# Design review: a minibinder against RPC9

The starting design was an 83-residue minibinder modelled against DNA-directed RNA polymerase III subunit RPC9 from Prostigmata. All structures and binding changes here were computed, and none was confirmed by measurement.

Target sequence: MDIVGNEKLLSNLEVLTILREMKSKKRIKEQKNVATIAYETCKYLEETPCKHQSAESVVNYLKVMKEKAFRLTKAEKLQILNQRPSTLIEVQLLIEENEERFSEEALNEMLAVVEETLPVGQIEENE

Starting binder: QYLIAIIQPRPDKYKKFRMILELRIDEEKLEINYYLRTKDKEIAEELKKNKAIEVIEKDDEVEVKPDAEGFKEVLKIMKKFQN

Folding the sequences together gives this model.
Amino acid sequence: MDIVGNEKLLSNLEVLTILREMKSKKRIKEQKNVATIAYETCKYLEETPCKHQSAESVVNYLKVMKEKAFRLTKAEKLQILNQRPSTLIEVQLLIEENEERFSEEALNEMLAVVEETLPVGQIEENE
Amino acid sequence: QYLIAIIQPRPDKYKKFRMILELRIDEEKLEINYYLRTKDKEIAEELKKNKAIEVIEKDDEVEVKPDAEGFKEVLKIMKKFQN
């Protein structure tokens, strides 16, 4: 789908934030179809990593990613942010042509940034 | 103001579908559209057999038309095939 005019590409957190605020408004509640889609989208996004994020954690993530100077597209940075990969395989699935573009060491550095800057909540996992 | 969110589980070589959410925000008005496209035959069959979901078939691709009534069912199918 083509992007037209003054569109902005949003992270899952930004979408969730906007929809939480907008769906409570009287005019939105009166638009039954829009209210339904907004409600279901919020439910979906609340099952993704963005529910543990904040504007502060996202800003910190972007700052550290810029300091490390990974050559990632904006879309790739957003997908890593949205999906919060925790394993080498998971981050490889988010980056086009990763084997030609990044060493395994660079990919592990990306995972370290994700672990340091993007909270996951209280989950006991080994990997 | 037009805001676009792209919700897809994987890069192009691994993805089974692409989900896009479009938001248009005008002070107190919100417009939401969604598009799900897939070339995966199994996903296409799940979409077609659900009476709440309207699809468009074009060549080797199936696209879901935005509809609030069917959206919950589209999300259920999307979650089933996400990984």

The binder's first strand paired with the target's backbone at Lys8 and Leu10. Its second and third strands laid hydrophobic side chains against target Ile18, Leu19, Met22, Val34 and Ile37, while its second helix ran along the target from Asn33 to Glu47.

Each trial mutated the incumbent, the best design so far, and only improvements were carried forward. Residues are the binder's unless attributed to the target.

## Trial 1: Positions 37 and 71

Glutamine went in place of Arg37, which had no steady contact, and tyrosine in place of Phe71, which packed against target Ile37, Glu40 and Thr41. The prediction was a worse binder. Tyr71 hydrogen-bonded to target Thr41, but that may not have repaid the cost of burying a hydroxyl.

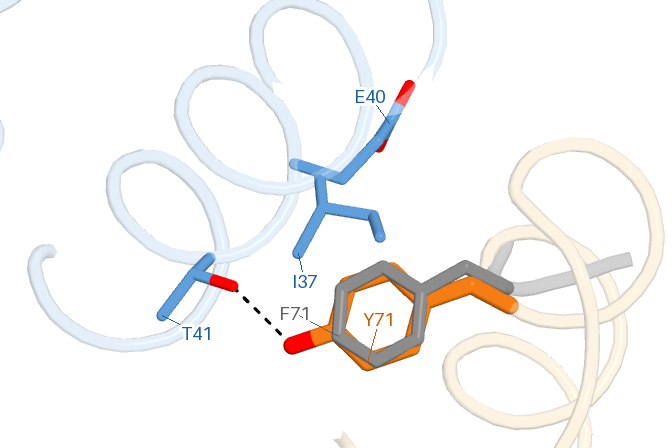
Tyrosine in place of Phe71 near target Ile37, Glu40 and Thr41, with the old side chain gray, the new orange and target residues blue. The close-ups each come from a single predicted structure, whose polar contacts are dashed; a bond that most other predictions lack is treated as absent in the text.

## Trial 2: Positions 4, 29, 71 and 75

This trial put aspartate in place of the strand-pairing Ile4, methionine for the peripheral Lys29, leucine for Phe71, and lysine for Leu75, which lay against target Glu40 and Tyr44. The modelled binder fell far short of the incumbent. No reliable pose emerged. Aspartate suits strands poorly, and charging two hydrophobic interface positions was plausibly costly.

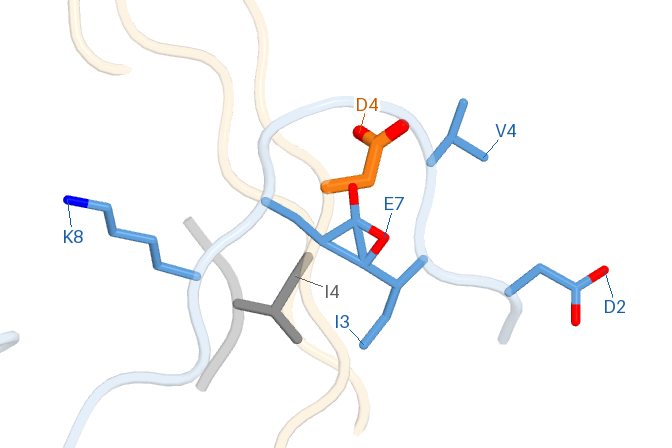
Aspartate in place of Ile4, laid onto the earlier pose near target Glu7 and Lys8.

## Trial 3: Positions 2, 3, 6 and 14

The first strand took phenylalanine in place of Tyr2, glutamate for Leu3 and valine for Ile6, all of which touched the target's Glu7–Leu10 stretch. Histidine replaced the noncontacting Tyr14. Predicted affinity fell. Position 2 lost its backbone bond to target Lys8 and Val6 no longer reached target Leu9, suggesting looser strand pairing.

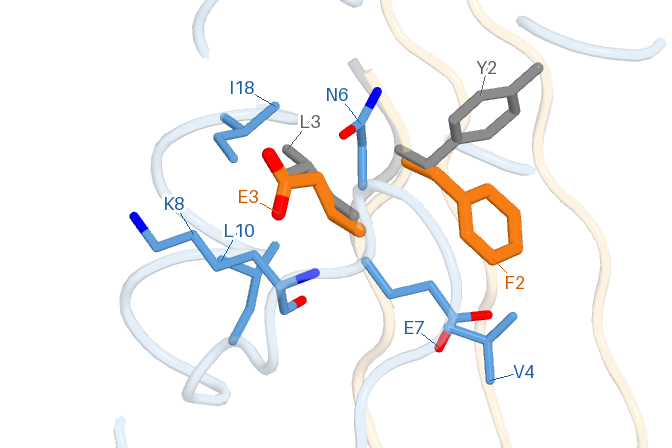
Phenylalanine in place of Tyr2 and glutamate in place of Leu3, near target Glu7, Lys8 and Leu10.

## Trial 4: Positions 8, 32, 75 and 78

Phenylalanine went in place of Gln8, which grazed target Gln79 and Gln83, and valine for Ile32, which packed on target Val34, Ile37 and Ala38. Methionine replaced Leu75 and threonine Met78, both neighbors of target Tyr44. The set was predicted to strongly disfavor complex formation. Phe8 gained contacts, but Val32 lost target Ala38, Met75 lost target Glu40 and Thr78 lost target Tyr44. Thinner packing probably outweighed the gain.

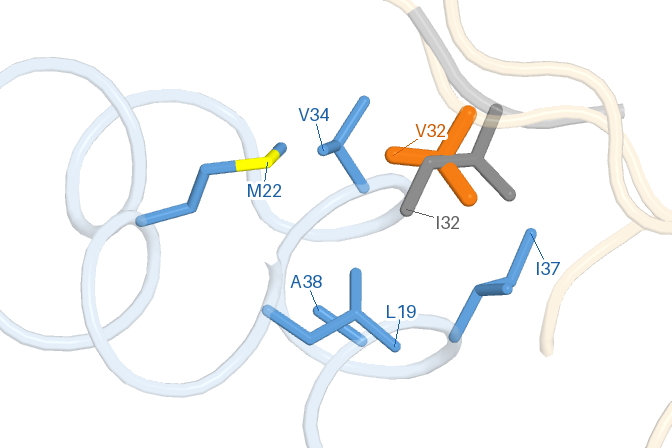
Valine in place of Ile32, near target Val34, Ile37 and Ala38.

## Trial 5: Positions 11 and 30

Lysine went in place of Pro11, which rested on target Leu93 and Leu94, and phenylalanine for Leu30, which touched target Met22 and Val34. The pair weakened the computed interaction. Lys11 made no steady contact. Phe30 added target Ile28, but Ile25 and Ala68 lost packing, perhaps displaced by the larger ring.

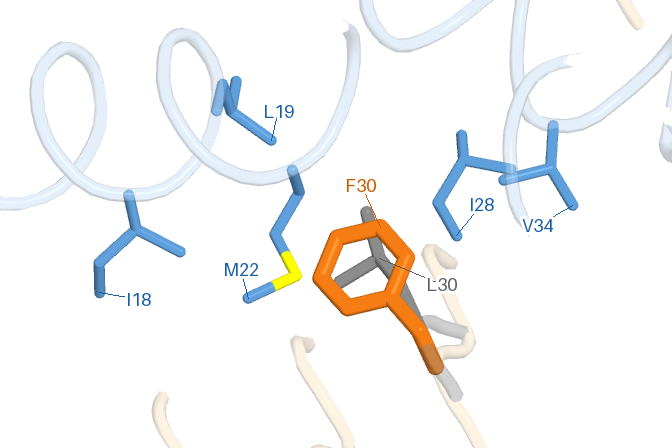
Phenylalanine in place of Leu30, near target Met22, Ile28 and Val34.

## Trial 6: Positions 11, 34, 35 and 37

Lysine in place of Pro11 came with phenylalanine for Tyr34, which packed on target Ile37, arginine for the marginal Tyr35, and proline for Arg37. Predicted binding went down. The pose shifted, Phe34 lost its contact, and Ile32 left target Val34 and Ala38. Proline may have distorted the third strand.

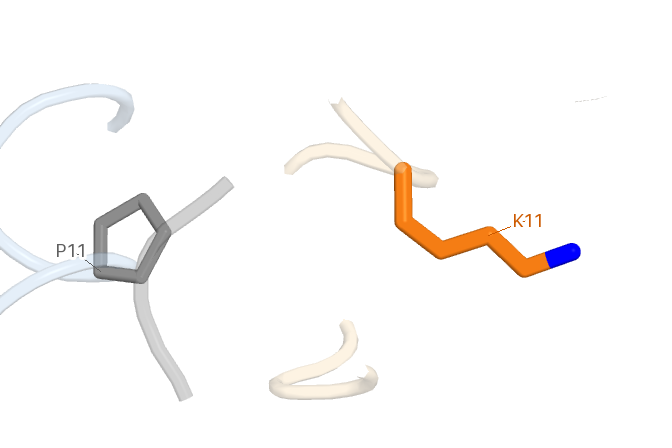
Lysine in place of Pro11, with the old binder laid onto the new pose and no target residue close enough to draw.

## Trial 7: Positions 28, 68, 79 and 82

Tyrosine went in place of Glu28, beside target Arg27, and leucine for Ala68, against target Asn33 and Ile37. Glutamates replaced Lys79, salt-bridged to target Glu47, and Gln82, hydrogen-bonded to target Tyr44. The prediction was a much worse binder. Glu82 kept its bond, but the salt bridge vanished and Leu68 traded target Ile37 for Thr36. Acids near target Glu47 were probably repelled.

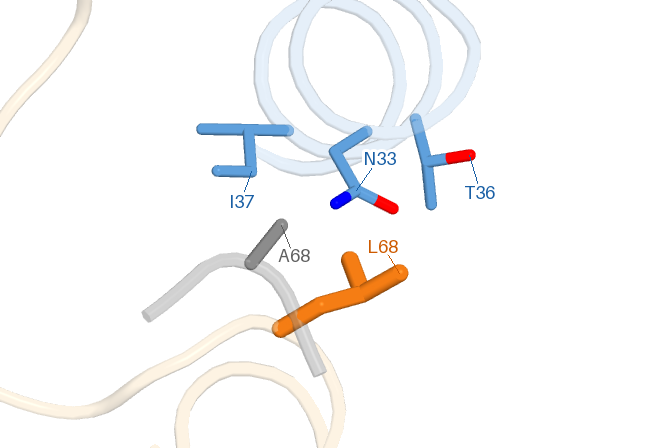
Leucine in place of Ala68, near target Asn33, Thr36 and Ile37.

## Trial 8: Positions 14, 22, 28 and 71

Tryptophan in place of Phe71 and proline for Glu28 changed contacts with the target's helices, while phenylalanine for Tyr14 and aspartate for Glu22 changed noncontacting positions. The modelled binder underperformed the incumbent. Phe14 found target Leu93, but Pro28 only brushed target Arg27. Trp71 bonded to target Thr41 while losing Glu40, so its ring may have fitted poorly.

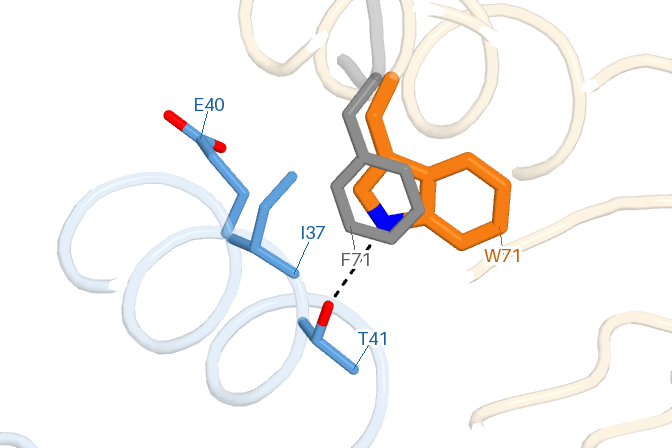
Tryptophan in place of Phe71, near target Ile37, Glu40 and Thr41.

## Trial 9: Positions 21 and 68

Lysine went in place of Leu21, which grazed target Val15 and Thr41, and methionine for the small Ala68. Much predicted affinity was lost. Like leucine, Met68 reached target Thr36 instead of Ile37, and Lys72 left target Glu40. Bulk may have pushed the helix away, though a charge near the hydrophobic face could also explain the loss.

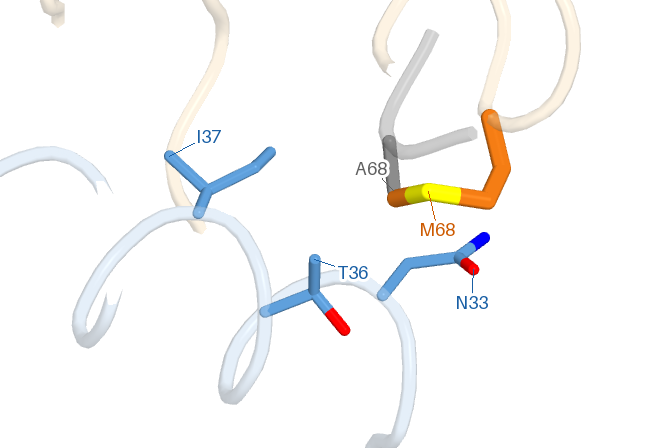
Methionine in place of Ala68, near target Asn33, Thr36 and Ile37.

## Trial 10: Positions 2, 11, 36 and 68

Lysine went in place of Tyr2, which lay on target Glu7, with lysine for Pro11, valine for the noncontacting Leu36, and aspartate for Ala68. The set was predicted to favor complex formation, and it became the incumbent.

Lys2 extended the backbone pairing to target Asn6, Ile4 gained target Leu9, and Arg10 bonded to the backbone of target Gln83 and Arg84. Asp68 kept target Asn33, while Lys11 and Val36 had no steady contact. Longer pairing and a positive charge beside target Glu7 plausibly helped, but no mutation was tested alone.

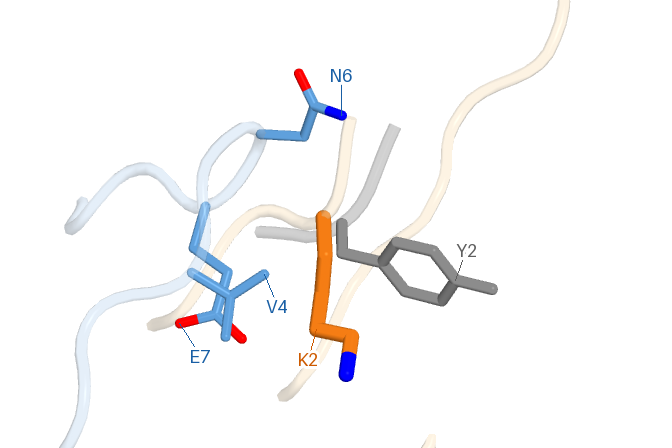
Lysine in place of Tyr2, near target Asn6 and Glu7.

## Trial 11: Positions 78 and 82

Serine went in place of Met78 and asparagine for Gln82. Both originals touched target Tyr44, and Gln82 now also bonded to the backbone of target Glu47. The pair weakened the predicted interaction. Both replacements hydrogen-bonded to target Tyr44, but Asn82 missed the backbone bond. The shorter side chains probably offered too little reach and hydrophobic cover.

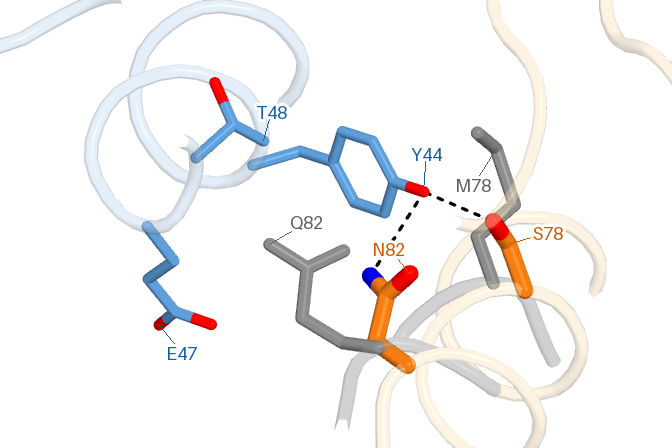
Asparagine in place of Gln82 and serine in place of Met78, near target Tyr44 and Glu47.

## Trial 12: Positions 12 and 25

Serine went in place of the noncontacting Asp12, and proline for Ile25, which by now only skimmed target Ile18 and Met22. Predicted binding went up, and both mutations entered the incumbent. Pro25 packed on target Met22 and may have stiffened the approach to the next loop. Ser12 made no steady contact, though removing a charge could have contributed.

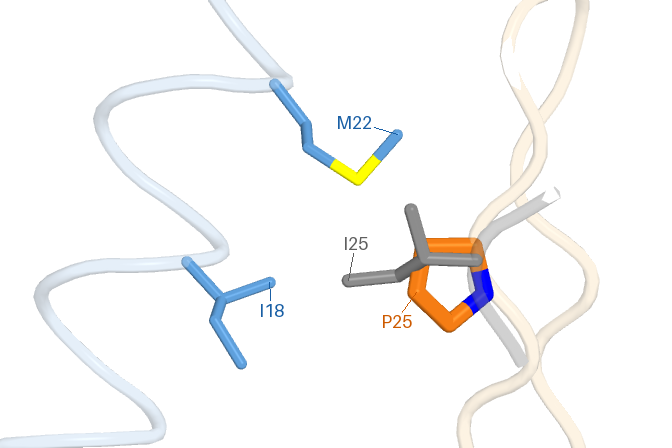
Proline in place of Ile25, near target Ile18 and Met22.

## Trial 13: Positions 8, 9, 18 and 30

Glutamate went in place of Gln8, now hydrogen-bonded to target Gln79, with valine for the marginal Pro9, glutamine for the noncontacting Arg18, and proline for Leu30. The prediction was a worse binder. Pro30 exchanged target Val34 for packing and a backbone bond with target Gln31. Glu8 lost the bond to target Gln79, possibly because it lacked an amide donor.

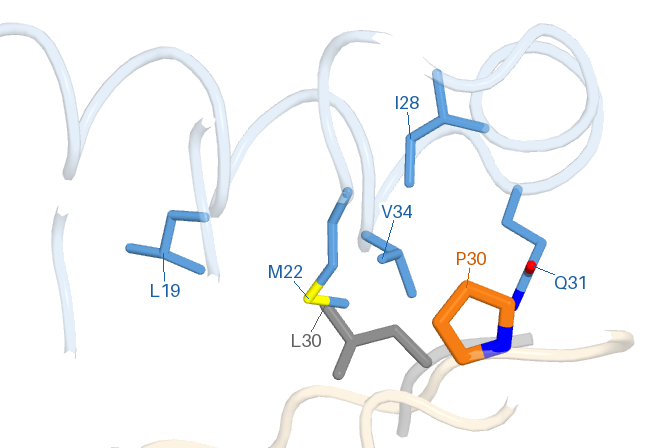
Proline in place of Leu30, near target Met22, Gln31 and Val34.

## Trial 14: Positions 8, 21, 30 and 75

Lysine in place of Gln8 accompanied phenylalanine for Leu21, tyrosine for Leu30 and arginine for Leu75, three leucines near the target's helices. The modelled binder trailed the incumbent badly. No dependable pose was found, leaving the cause uncertain. Crowding by the rings and charge at position 75 were both plausible.

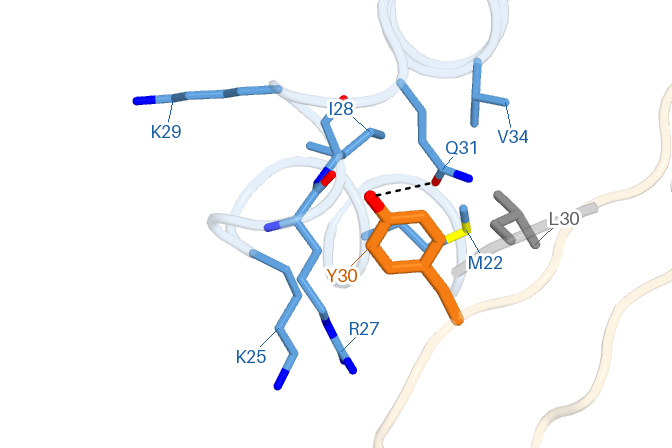
Tyrosine in place of Leu30, near target Met22, Ile28 and Val34.

## Trial 15: Positions 13 and 34

Methionine went in place of Lys13, which now packed on target Leu93 and Leu94 and bonded to the backbone of target Gln92 and Ile95. Leucine replaced Tyr34, beside target Ile37. Predicted affinity dropped sharply. Neither replacement held a contact, and Lys2 lost its strand pairing. Methionine lacks lysine's amino group, which had probably anchored this loop.

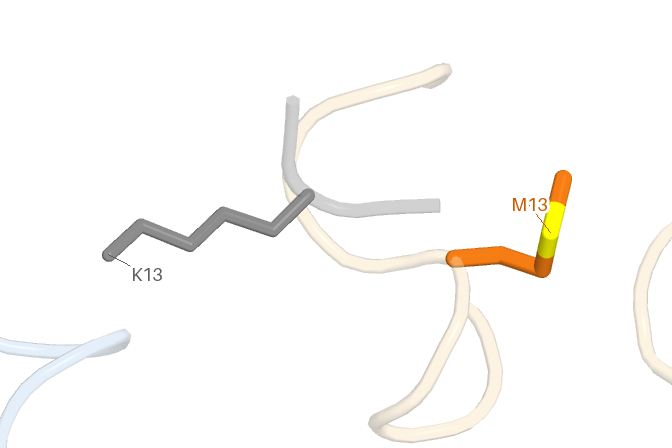
Methionine in place of Lys13, with the old binder laid onto the new pose and no target residue close enough to draw.

## Trial 16: Positions 75 and 79

Threonine went in place of Leu75, against target Glu40 and Tyr44, and isoleucine for Lys79, the partner of target Glu47. The pair was predicted to strongly disfavor complex formation. Both positions lost contact, as did Lys72 with target Glu40. Removing packing and a salt bridge together likely loosened the helix, where β-branched residues are also less comfortable.

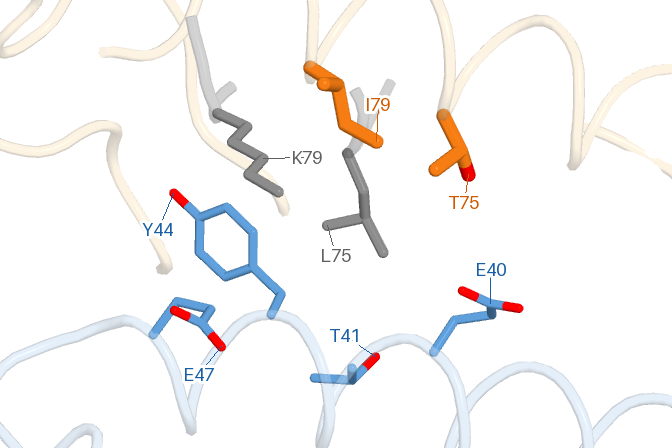
Threonine in place of Leu75 and isoleucine in place of Lys79, near target Glu40, Tyr44 and Glu47.

## Trial 17: Positions 27 and 30

Lysine went in place of the noncontacting Glu27, and proline for Leu30, against target Met22 and Val34. The predicted interaction was about unchanged, so the incumbent stayed. Lys27 made no steady contact. Pro30 again gave up target Val34 and bonded to target Gln31, apparently an even trade, which suggested that trial 13's loss came from its other mutations.

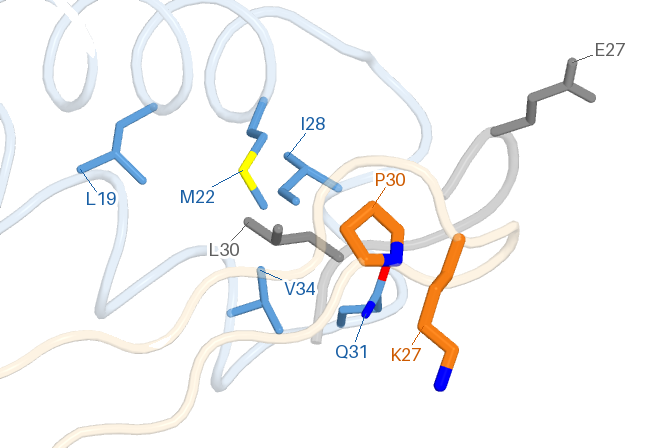
Proline in place of Leu30 and lysine in place of Glu27, near target Met22, Gln31 and Val34.

## Trial 18: Positions 9, 14, 34 and 71

Valine went in place of Pro9, and glutamate for Tyr14, which now touched target Leu93. Phenylalanine replaced Tyr34 and tyrosine Phe71, both against target Ile37. Predicted binding went down. Val9 reached target Gln79 and Tyr71 bonded to target Thr41, but Glu14 and Phe34 lost contact and Lys13 left target Leu93. The lost packing probably outweighed the gains.

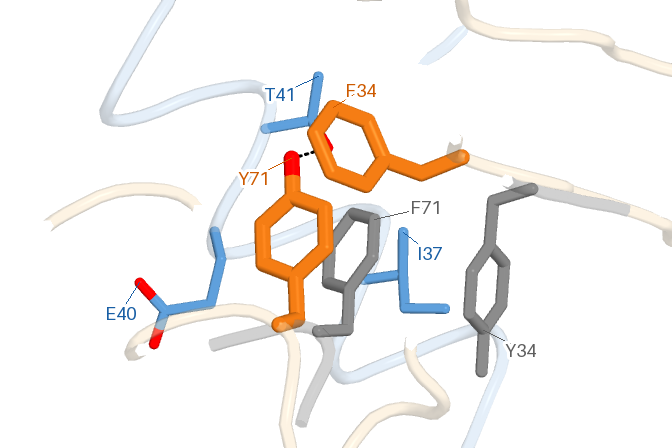
Tyrosine in place of Phe71 and phenylalanine in place of Tyr34, near target Ile37, Glu40 and Thr41.

## The best design and what the target favors

The best design came from trial 12 and carried Lys2, Lys11, Ser12, Pro25, Val36 and Asp68. It was predicted to bind far better than the start, with a confidently modelled interface.

Final binder: QKLIAIIQPRKSKYKKFRMILELRPDEEKLEINYYVRTKDKEIAEELKKNKAIEVIEKDDEVEVKPDDEGFKEVLKIMKKFQN

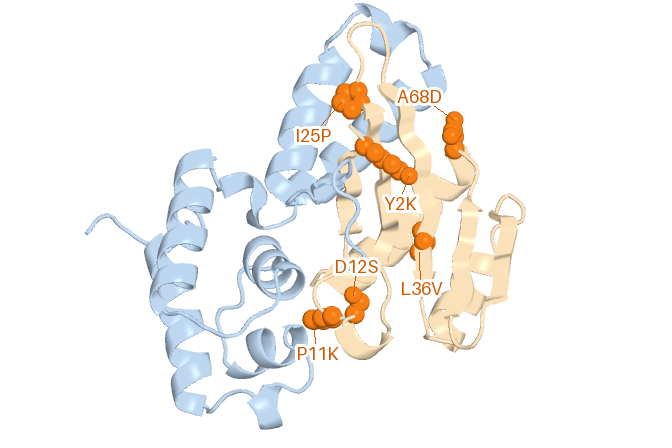
The final complex, with the target pale blue, the binder pale orange and side chains that differ from the start as orange spheres.

The predictions favor a strand paired along target Asn6 to Leu10, with lysine at position 2 and hydrophobic residues at 3, 4, 6 and 7. In the following loop, they favor Gln8 bonding to target Gln79, and Lys13 and Tyr14 against target Leu93, with the lysine also bonding to nearby backbone.

The target's Met22, Val34 and Ile37 appear to want moderate hydrophobic side chains, supplied by Pro25, Leu30 (or proline) and Ile32, alongside Tyr34. On the helix, the favored pattern is a small residue at 68, Phe71, Leu75 and Met78 covering target Ile37 to Tyr44, Lys79 opposite target Glu47, and Gln82 bonding to target Tyr44.

Because mutations came in groups, the cautions are inferences. The predictions argue against bulk at 68, rings larger than leucine at 30, acids in the first strand or near target Glu47, and replacing Tyr34, Phe71 or Leu75. Every variant that replaced Leu75 was predicted to bind far worse, and a new hydrogen bond from position 71 to target Thr41 never accompanied an improvement.